Designing a minibinder against a MarR family transcriptional regulator

The target is a transcriptional regulator of the MarR family.

Target sequence: MQQAQHPIHSNRTIKSQPVAKSPSRNPPITEHLAYLLAQANREINRQLEARLRDEGVPVEQWRILKVLSDGKGHSMGDLADEVLLNHPTLTKMIDRMVSDSLVYRVQDPDDRRKVLMYSSERGKALTQRLNALALSQEAHIAESYGDKATAELKRLLESLIDTAT

Starting binder sequence: EEEEDEEEEEEEEEEEREEEEEEERKYFEMDMKNMYKILLAWLKRARESGGDDEEDREGAKNMFKEFPRIALQYLAEIQ

The predicted pose of the binder on its target:
Amino acid sequence: MQQAQHPIHSNRTIKSQPVAKSPSRNPPITEHLAYLLAQANREINRQLEARLRDEGVPVEQWRILKVLSDGKGHSMGDLADEVLLNHPTLTKMIDRMVSDSLVYRVQDPDDRRKVLMYSSERGKALTQRLNALALSQEAHIAESYGDKATAELKRLLESLIDTAT
Amino acid sequence: EEEEDEEEEEEEEEEEREEEEEEERKYFEMDMKNMYKILLAWLKRARESGGDDEEDREGAKNMFKEFPRIALQYLAEIQ
């Protein structure tokens, strides 16, 4: 096999990585899909967190408010799944948000084993301000990466999620 | 000249504060309307059970706790 592939000399010179010569070669962690997704998610959330900083609201609290903004009650289980948090973490965040008058929780009269969370109207008003900031982040990604590339990336991610579940 | 500017700033700050208080009042009223609907659902459920189901009575009692909590938070915010 020819070793004609150019080595990567610097960050400014991004070239294709060398093709592995041996089937036993272990690719670096940076080539694993799970690593790339984790890194992309961390960077996007860091940027989103920076945009939300003036409102003093963590990204996770914005996601909770966003889910609750449909005006319906959501169970803890459904909410945890929708915001991708485990139950103990979600409980602490909900407790804080109830104390801040952004959320209230009530037992479901139609299913007494369920607790339903609702956004208060103050929480809905905050959500609208946070959504504007989150949309500016989405616009920044689309402007930087390209509308078509961003849409295709989202489609591929959705397909990957459907295949893996 | 400076006194006139300060009076205009004070009037604008008062108008902004009044708008914020009215907005908070609207939030409070809508939250109470939603809570009232949920309370009515719990009271209907308790009546249909004839008061024999402790979980139905506890649900209605918990709703009576939420009304005062929201009202007290609203009062604290309009001070």

All structures and changes in binding described here are computed, and none has been checked by experiment.

The first variant changes Gln73 to Gly in the binder's second helix. The starting design cannot be placed reliably on the target, so the glutamine has no known partners. Predicted binding is improved, and this variant becomes the parent, the design on which further replacements are made. Gly73 grazes target Ser99, Asp100, Ser101 and Arg122, suggesting that losing the side chain lets the helix approach.

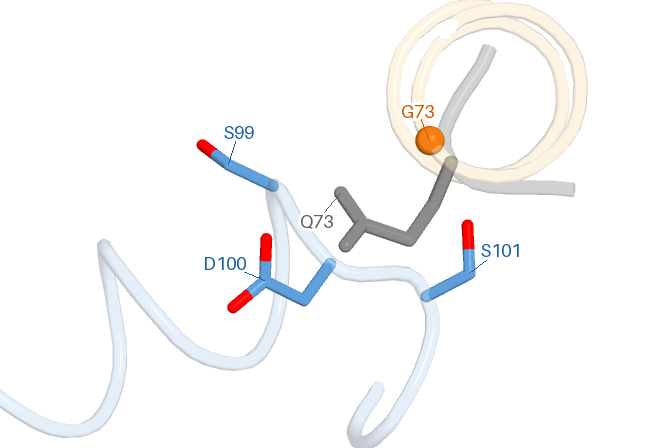
Gln73 to Gly near target Ser99, Asp100 and Ser101, with the old binder overlaid on the new pose, the old side chain gray, the new residue orange and the target blue. Each close-up shows one of several predicted models, with close polar atoms joined by dashes; the text goes by what most predictions agree on, which may be fewer bonds.

Next come Ala41 to Val, in the first helix, and Glu77 to Gln, in the second. Ala41 has no steady partner, while Glu77 forms a salt bridge with target Arg122. Predicted affinity rises, and both are kept. Val41 reaches target Pro109, and Gln77 still lies against Arg122. The added nonpolar contact may outweigh the lost charge pair.

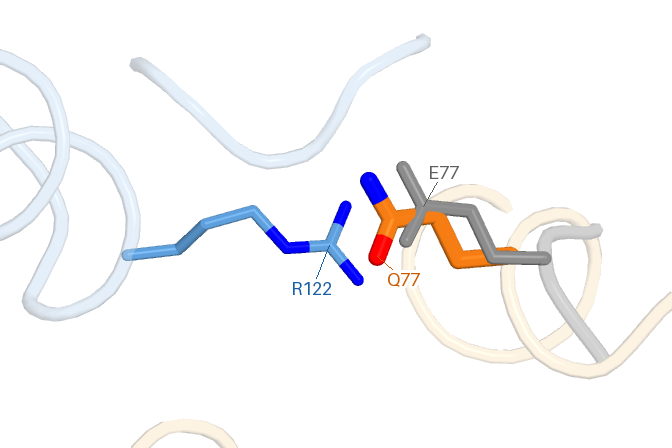
Glu77 to Gln beside target Arg122.

Tyr27 to Trp, Arg45 to Lys and Gly59 to Ala are tried together. Tyr27 rests on target Glu121, Arg122 and Ala125, Arg45 is near target Arg112, and Gly59 brushes target Gln107. This variant is predicted to bind worse. Trp27 keeps the same partners, Lys45 meets Pro109, and Ala59 presses against Gln107, none of which clearly explains the loss.

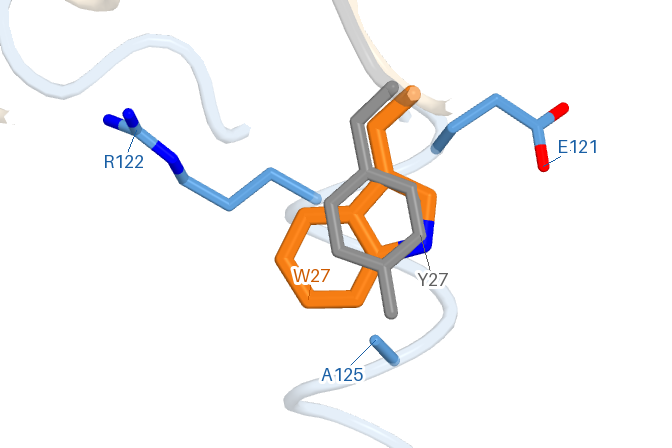
Tyr27 to Trp with target Glu121, Arg122 and Ala125.

Arg45 to Val alone removes the positive charge near target Arg112. Predicted binding is essentially unchanged, so the parent stays. Valine only skims target Pro109 and Arg112, and the repulsion it relieves may have cost little.

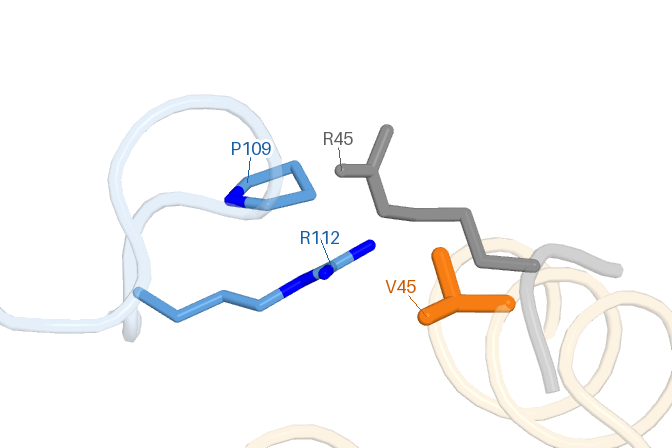
Arg45 to Val near target Pro109 and Arg112.

Another variant combines Glu24 to Tyr, Glu55 to Ser and Gly59 to Ala. The glutamates form salt bridges with target Arg122 and Arg112 respectively, and Gly59 lightly contacts target Gln107. It is expected to be a weaker binder, and its placement becomes uncertain. Lost charge pairing could be responsible, as could Ala59, which has now appeared in two weaker variants.

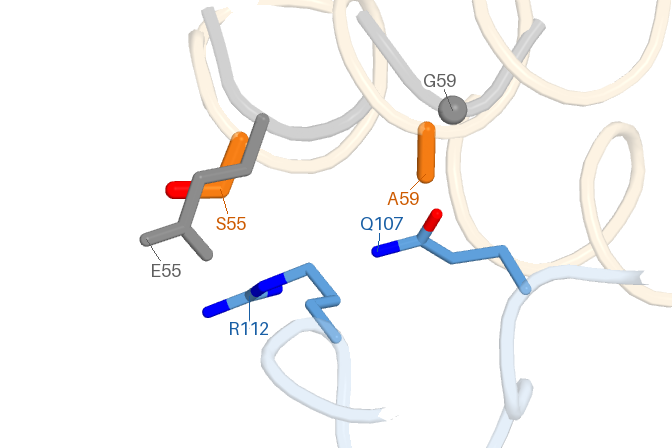
Glu55 to Ser and Gly59 to Ala with target Gln107 and Arg112.

The second helix now receives Glu55 to Val, Arg69 to Met and Tyr74 to Leu. Glu55 pairs with target Arg112, and Arg69 lies on target Val98, near Arg105. Tyr74 contacts target Arg122 and Ser101, making a backbone hydrogen bond to the serine. Predicted affinity falls sharply, and no dependable pose remains. Contacts along much of the helix are disturbed, so no single replacement can be blamed.

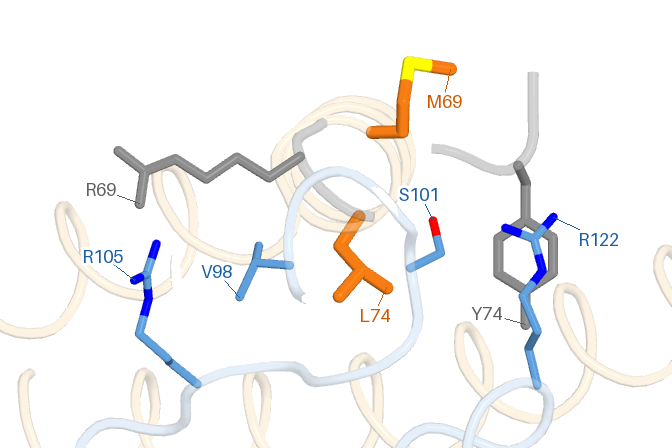
Tyr74 to Leu and Arg69 to Met, overlaid on the parent's pose, with target Val98, Ser101, Arg105 and Arg122.

Arg69 to Asp and Tyr74 to Phe revisit the residues facing target Val98 and Arg105, and Ser101 and Arg122, respectively. The variant is predicted to bind much worse, again without a settled position. Either the charge reversal or the missing tyrosine hydroxyl might matter.

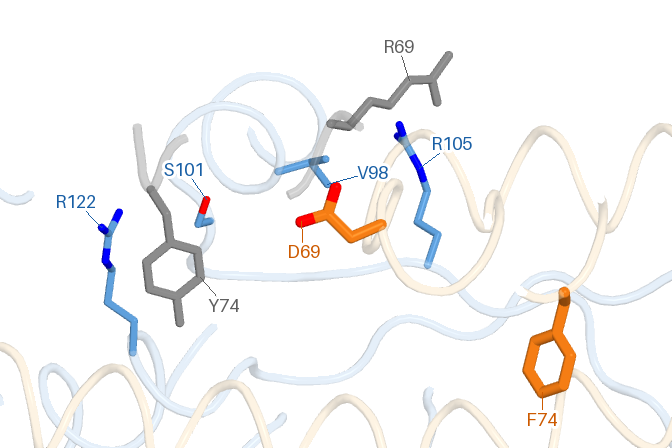
Tyr74 to Phe and Arg69 to Asp, overlaid on the parent's pose, with target Val98, Ser101, Arg105 and Arg122.

Tyr27 to Trp is now made alone, where tyrosine covers target Glu121, Arg122 and Ala125. It is expected to be a stronger binder and becomes the parent. The larger ring probably covers the same patch more fully, although binder Arg69 slips off target Val98. The earlier loss with Trp27 therefore likely came from Lys45, Ala59 or the combination.

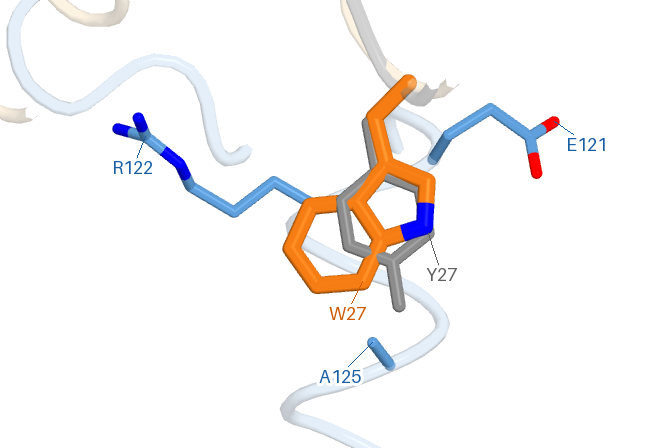
Tyr27 to Trp against target Glu121, Arg122 and Ala125.

Arg69 to Asp is also tested singly, replacing a positive charge close to target Arg105. Predicted binding is greatly reduced, and the binder can no longer be placed with confidence. The contacts do not explain this, since opposite charges should attract. Aspartate's short reach or poor helix propensity may be the problem.

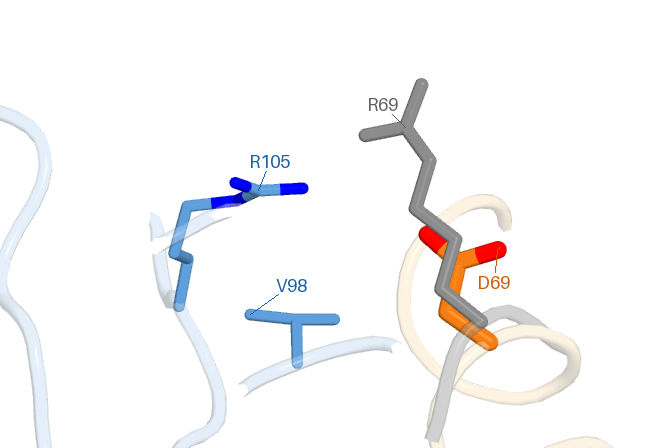
Arg69 to Asp near target Val98 and Arg105.

Met35 to Ile alters a first-helix residue resting on target Tyr104. Predicted affinity falls. Isoleucine still touches that ring, and binder Arg69 regains target Val98, but the branched side chain may fit less well than flexible methionine.

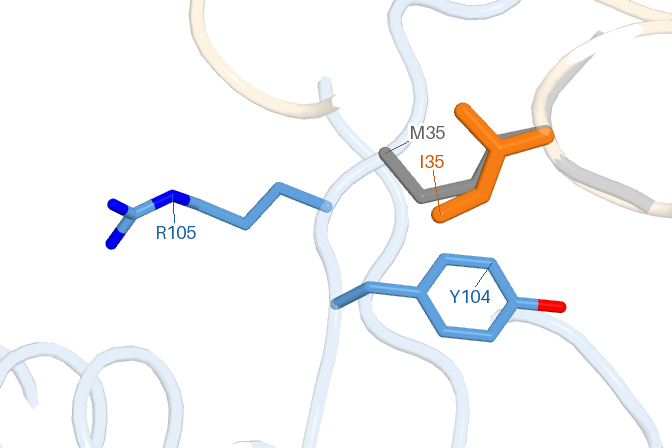
Met35 to Ile beside target Tyr104 and Arg105.

Asp5 to Ala is paired with Trp42 to Leu. Asp5 has no lasting target contact, whereas Trp42 lies across target Gln107, Pro109 and Arg112 and hydrogen-bonds to the Gln107 backbone. The pair is predicted to bind far worse. Ala5 makes no steady contact and Leu42 retains only Gln107, which binder Asn62 and Met63 both let go. Despite added contacts from binder Asp56 and Arg69, this loosening around Gln107 is a plausible cause.

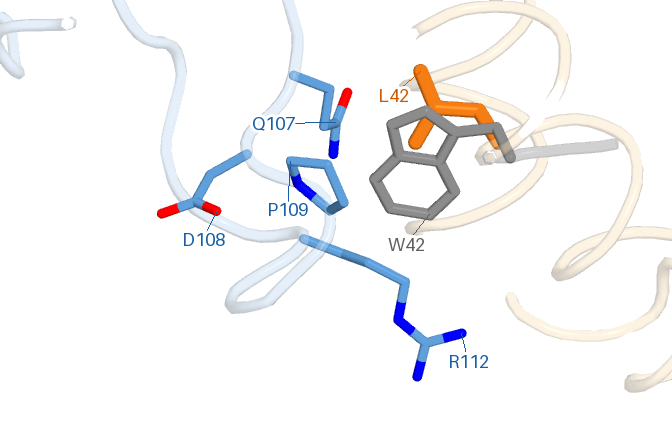
Trp42 to Leu with target Gln107, Asp108, Pro109 and Arg112.

The next variant carries Ile38 to His, Arg45 to Ala, Ala46 to Met and Ala76 to Lys. Ile38 touches target Val106 and Pro109, Arg45 lies against target Arg112, and neither alanine has a steady partner. Predicted binding is improved, and all four enter the parent. On the target, His38 meets Tyr104, Val106 and Tyr118, Ala45 meets Pro109, Met46 reaches Arg112, and Lys76 hydrogen-bonds to the Ser99 backbone. Binder Ser49 and Glu66 gain hydrogen bonds to target Arg112 and Arg105, while Trp42 and Asn62 lose theirs to Gln107. The benefit may come from this broader rearrangement.

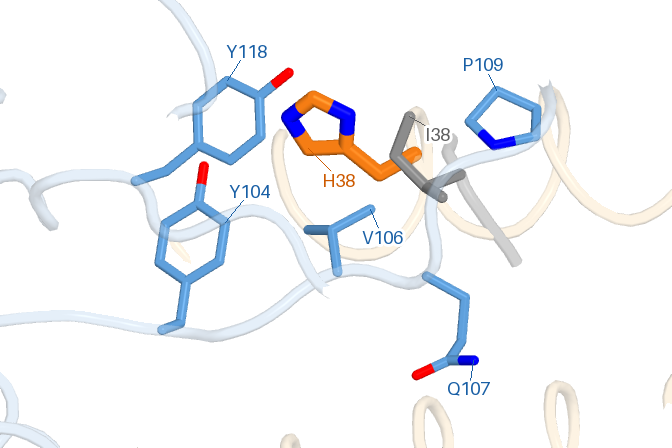
Ile38 to His among target Tyr104, Val106, Gln107, Pro109 and Tyr118.

His38 to Ile is then combined with Glu66 to Trp, Arg69 to Val and Tyr74 to Glu. His38 has the partners just described, Glu66 touches target Tyr104 and forms a salt bridge with Arg105, Arg69 rests on target Val98, and Tyr74 on target Ser101 and Arg122. Predicted affinity drops steeply, leaving no trustworthy pose. Too much of the central interface is probably disrupted at once.

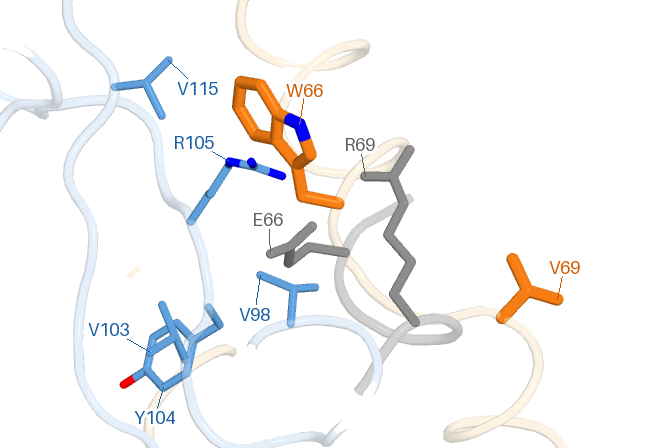
Glu66 to Trp and Arg69 to Val near target Val98, Tyr104 and Arg105.

Glu66 to His and Ile70 to Leu follow. Glu66 holds target Arg105 by both charge and a backbone hydrogen bond, and Ile70 contacts target Val98, Ser101 and Tyr104. This is expected to be a weaker binder. His66 touches Arg105 and Val106 and hydrogen-bonds to Gln107, but loses both polar links to Arg105, while Leu70 loses Val98. New hydrogen bonds from binder Gly73 and Lys76 apparently do not compensate.

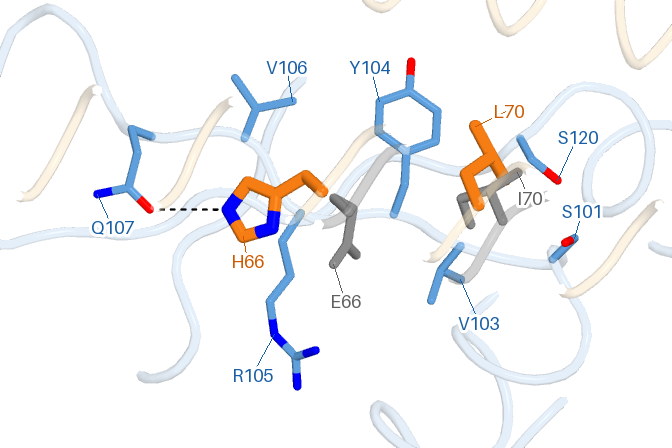
Glu66 to His and Ile70 to Leu with target Ser101, Tyr104, Arg105, Val106 and Gln107.

Trp42 to Leu returns on its own, with the tryptophan now lying on target Gln107, Asp108 and Pro109. Predicted affinity stays about level, and the parent is retained. Leu42 contacts Gln107 and Arg112, while binder Met63 loses Gln107. Tryptophan may matter less now that its hydrogen bond is gone, or Ala5 may have contributed to the earlier loss.

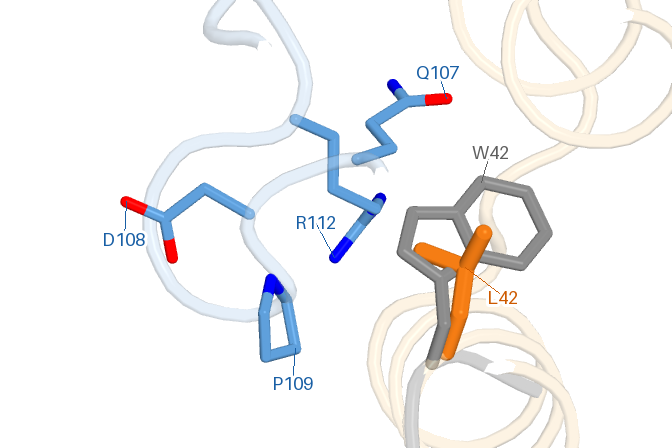
Trp42 to Leu beside target Gln107, Asp108, Pro109 and Arg112.

Trp42 to Leu, at that same patch, is next joined by Gly51 to Ala and Glu66 to Tyr. Gly51 sits in the binder's loop without a steady partner, and Glu66 pairs with target Arg105. Predicted binding is reduced. Tyr66 touches target Arg105, Val106 and Val115 but cannot form the salt bridge, and binder Gly73 loses a backbone hydrogen bond to target Arg122. Since Leu42 alone is tolerated, suspicion falls on Tyr66, though Ala51 could strain the loop.

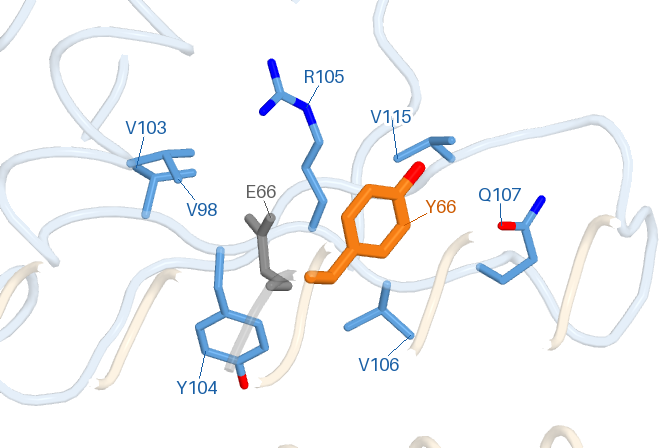
Glu66 to Tyr near target Arg105, Val106 and Val115.

Asp31 to Ile, Glu55 to Lys and Ile70 to Ala span both helices. Asp31 touches target Ser120 and hydrogen-bonds to the Glu121 backbone, Glu55 grazes target Arg112, and Ile70 sits against target Val98, Ser101 and Tyr104. The variant is predicted to bind much worse and has no reliable pose. A lost hydrogen bond, a positive charge near Arg112 and reduced nonpolar contact could each contribute.

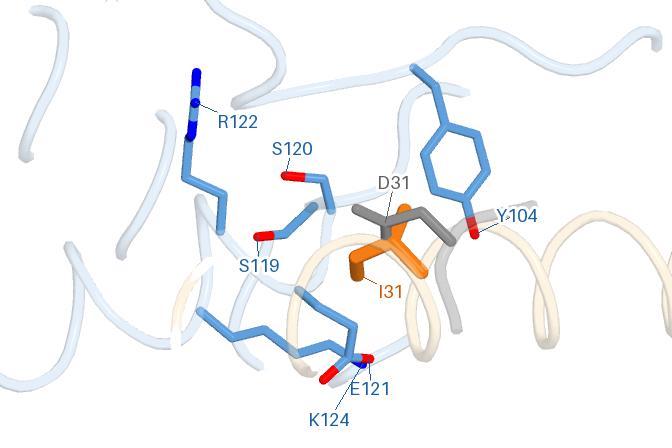
Asp31 to Ile, overlaid on the parent's pose, near target Ser120, Glu121 and Arg122.

Glu6 to Gly, Glu24 to Leu and Ser49 to Gly all lie in the first helix. Glu6 has no steady partner, Glu24 forms a salt bridge with target Arg122, and Ser49 hydrogen-bonds to target Arg112. Predicted affinity rises, and all three are kept. Leu24 and Gly49 only brush their arginines, and Arg122 trades a hydrogen bond with binder Gly73 for one with Gln77. The contacts do not clearly explain the gain, but the Glu24 salt bridge appears dispensable.

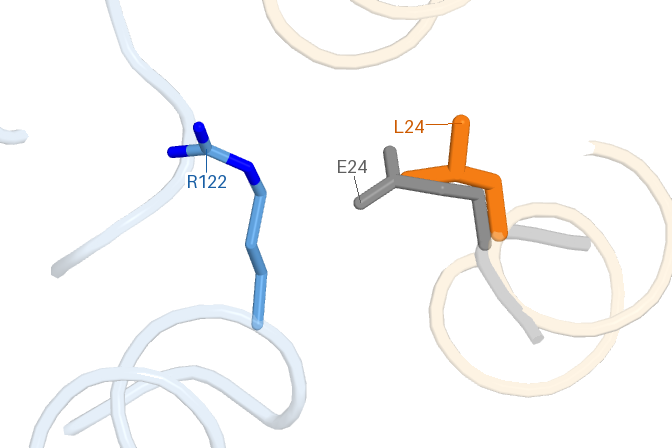
Glu24 to Leu beside target Arg122.

This last variant is the best overall, with a confidently modelled interface and far better predicted binding than the starting design.

Final binder sequence: EEEEDGEEEEEEEEEEREEEEEELRKWFEMDMKNMYKHLLVWLKAMREGGGDDEEDREGAKNMFKEFPRIALGYLKQIQ

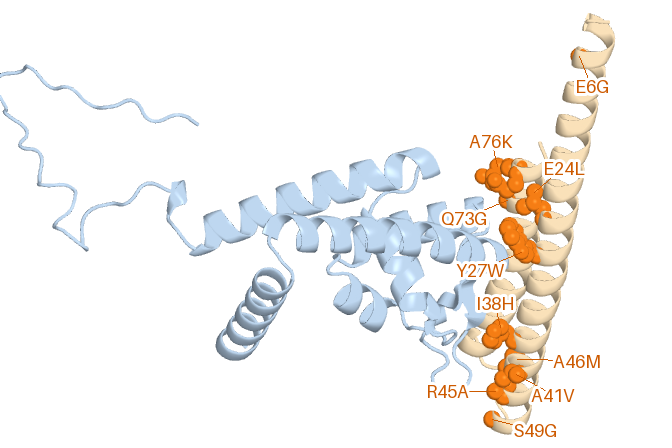
The final complex, with the target pale blue, the binder pale orange and side chains that differ from the start as orange spheres.

The predictions favor two helices covering the target from Val98 to Ala125. Single replacements give the firmest guidance for the binder: glycine at 73 near target Ser99 to Ser101, tryptophan at 27 over target Glu121, Arg122 and Ala125, methionine rather than isoleucine at 35 against target Tyr104, and arginine rather than aspartate at 69.

Grouped replacements give more tentative support to His38 and Ile70 around target Tyr104, small nonpolar residues at 41 and 45 against Pro109, and Tyr74 against Ser101 and Arg122. The favored polar contacts join binder Asp31 to the target's Glu121 backbone, Asp56 to Arg112, Glu66 to Arg105, Lys76 to Ser99 and Asp100, and Gln77 to Arg122. Position 42 accepts tryptophan or leucine once the His38 group of replacements is present.

The predictions argue against aromatic residues at 66, alanine at 59 and replacing Glu55 or Tyr74, though these were tested only in combinations. They also caution against designing by charge alone, since removing a like charge need not help and some salt bridges can be given up.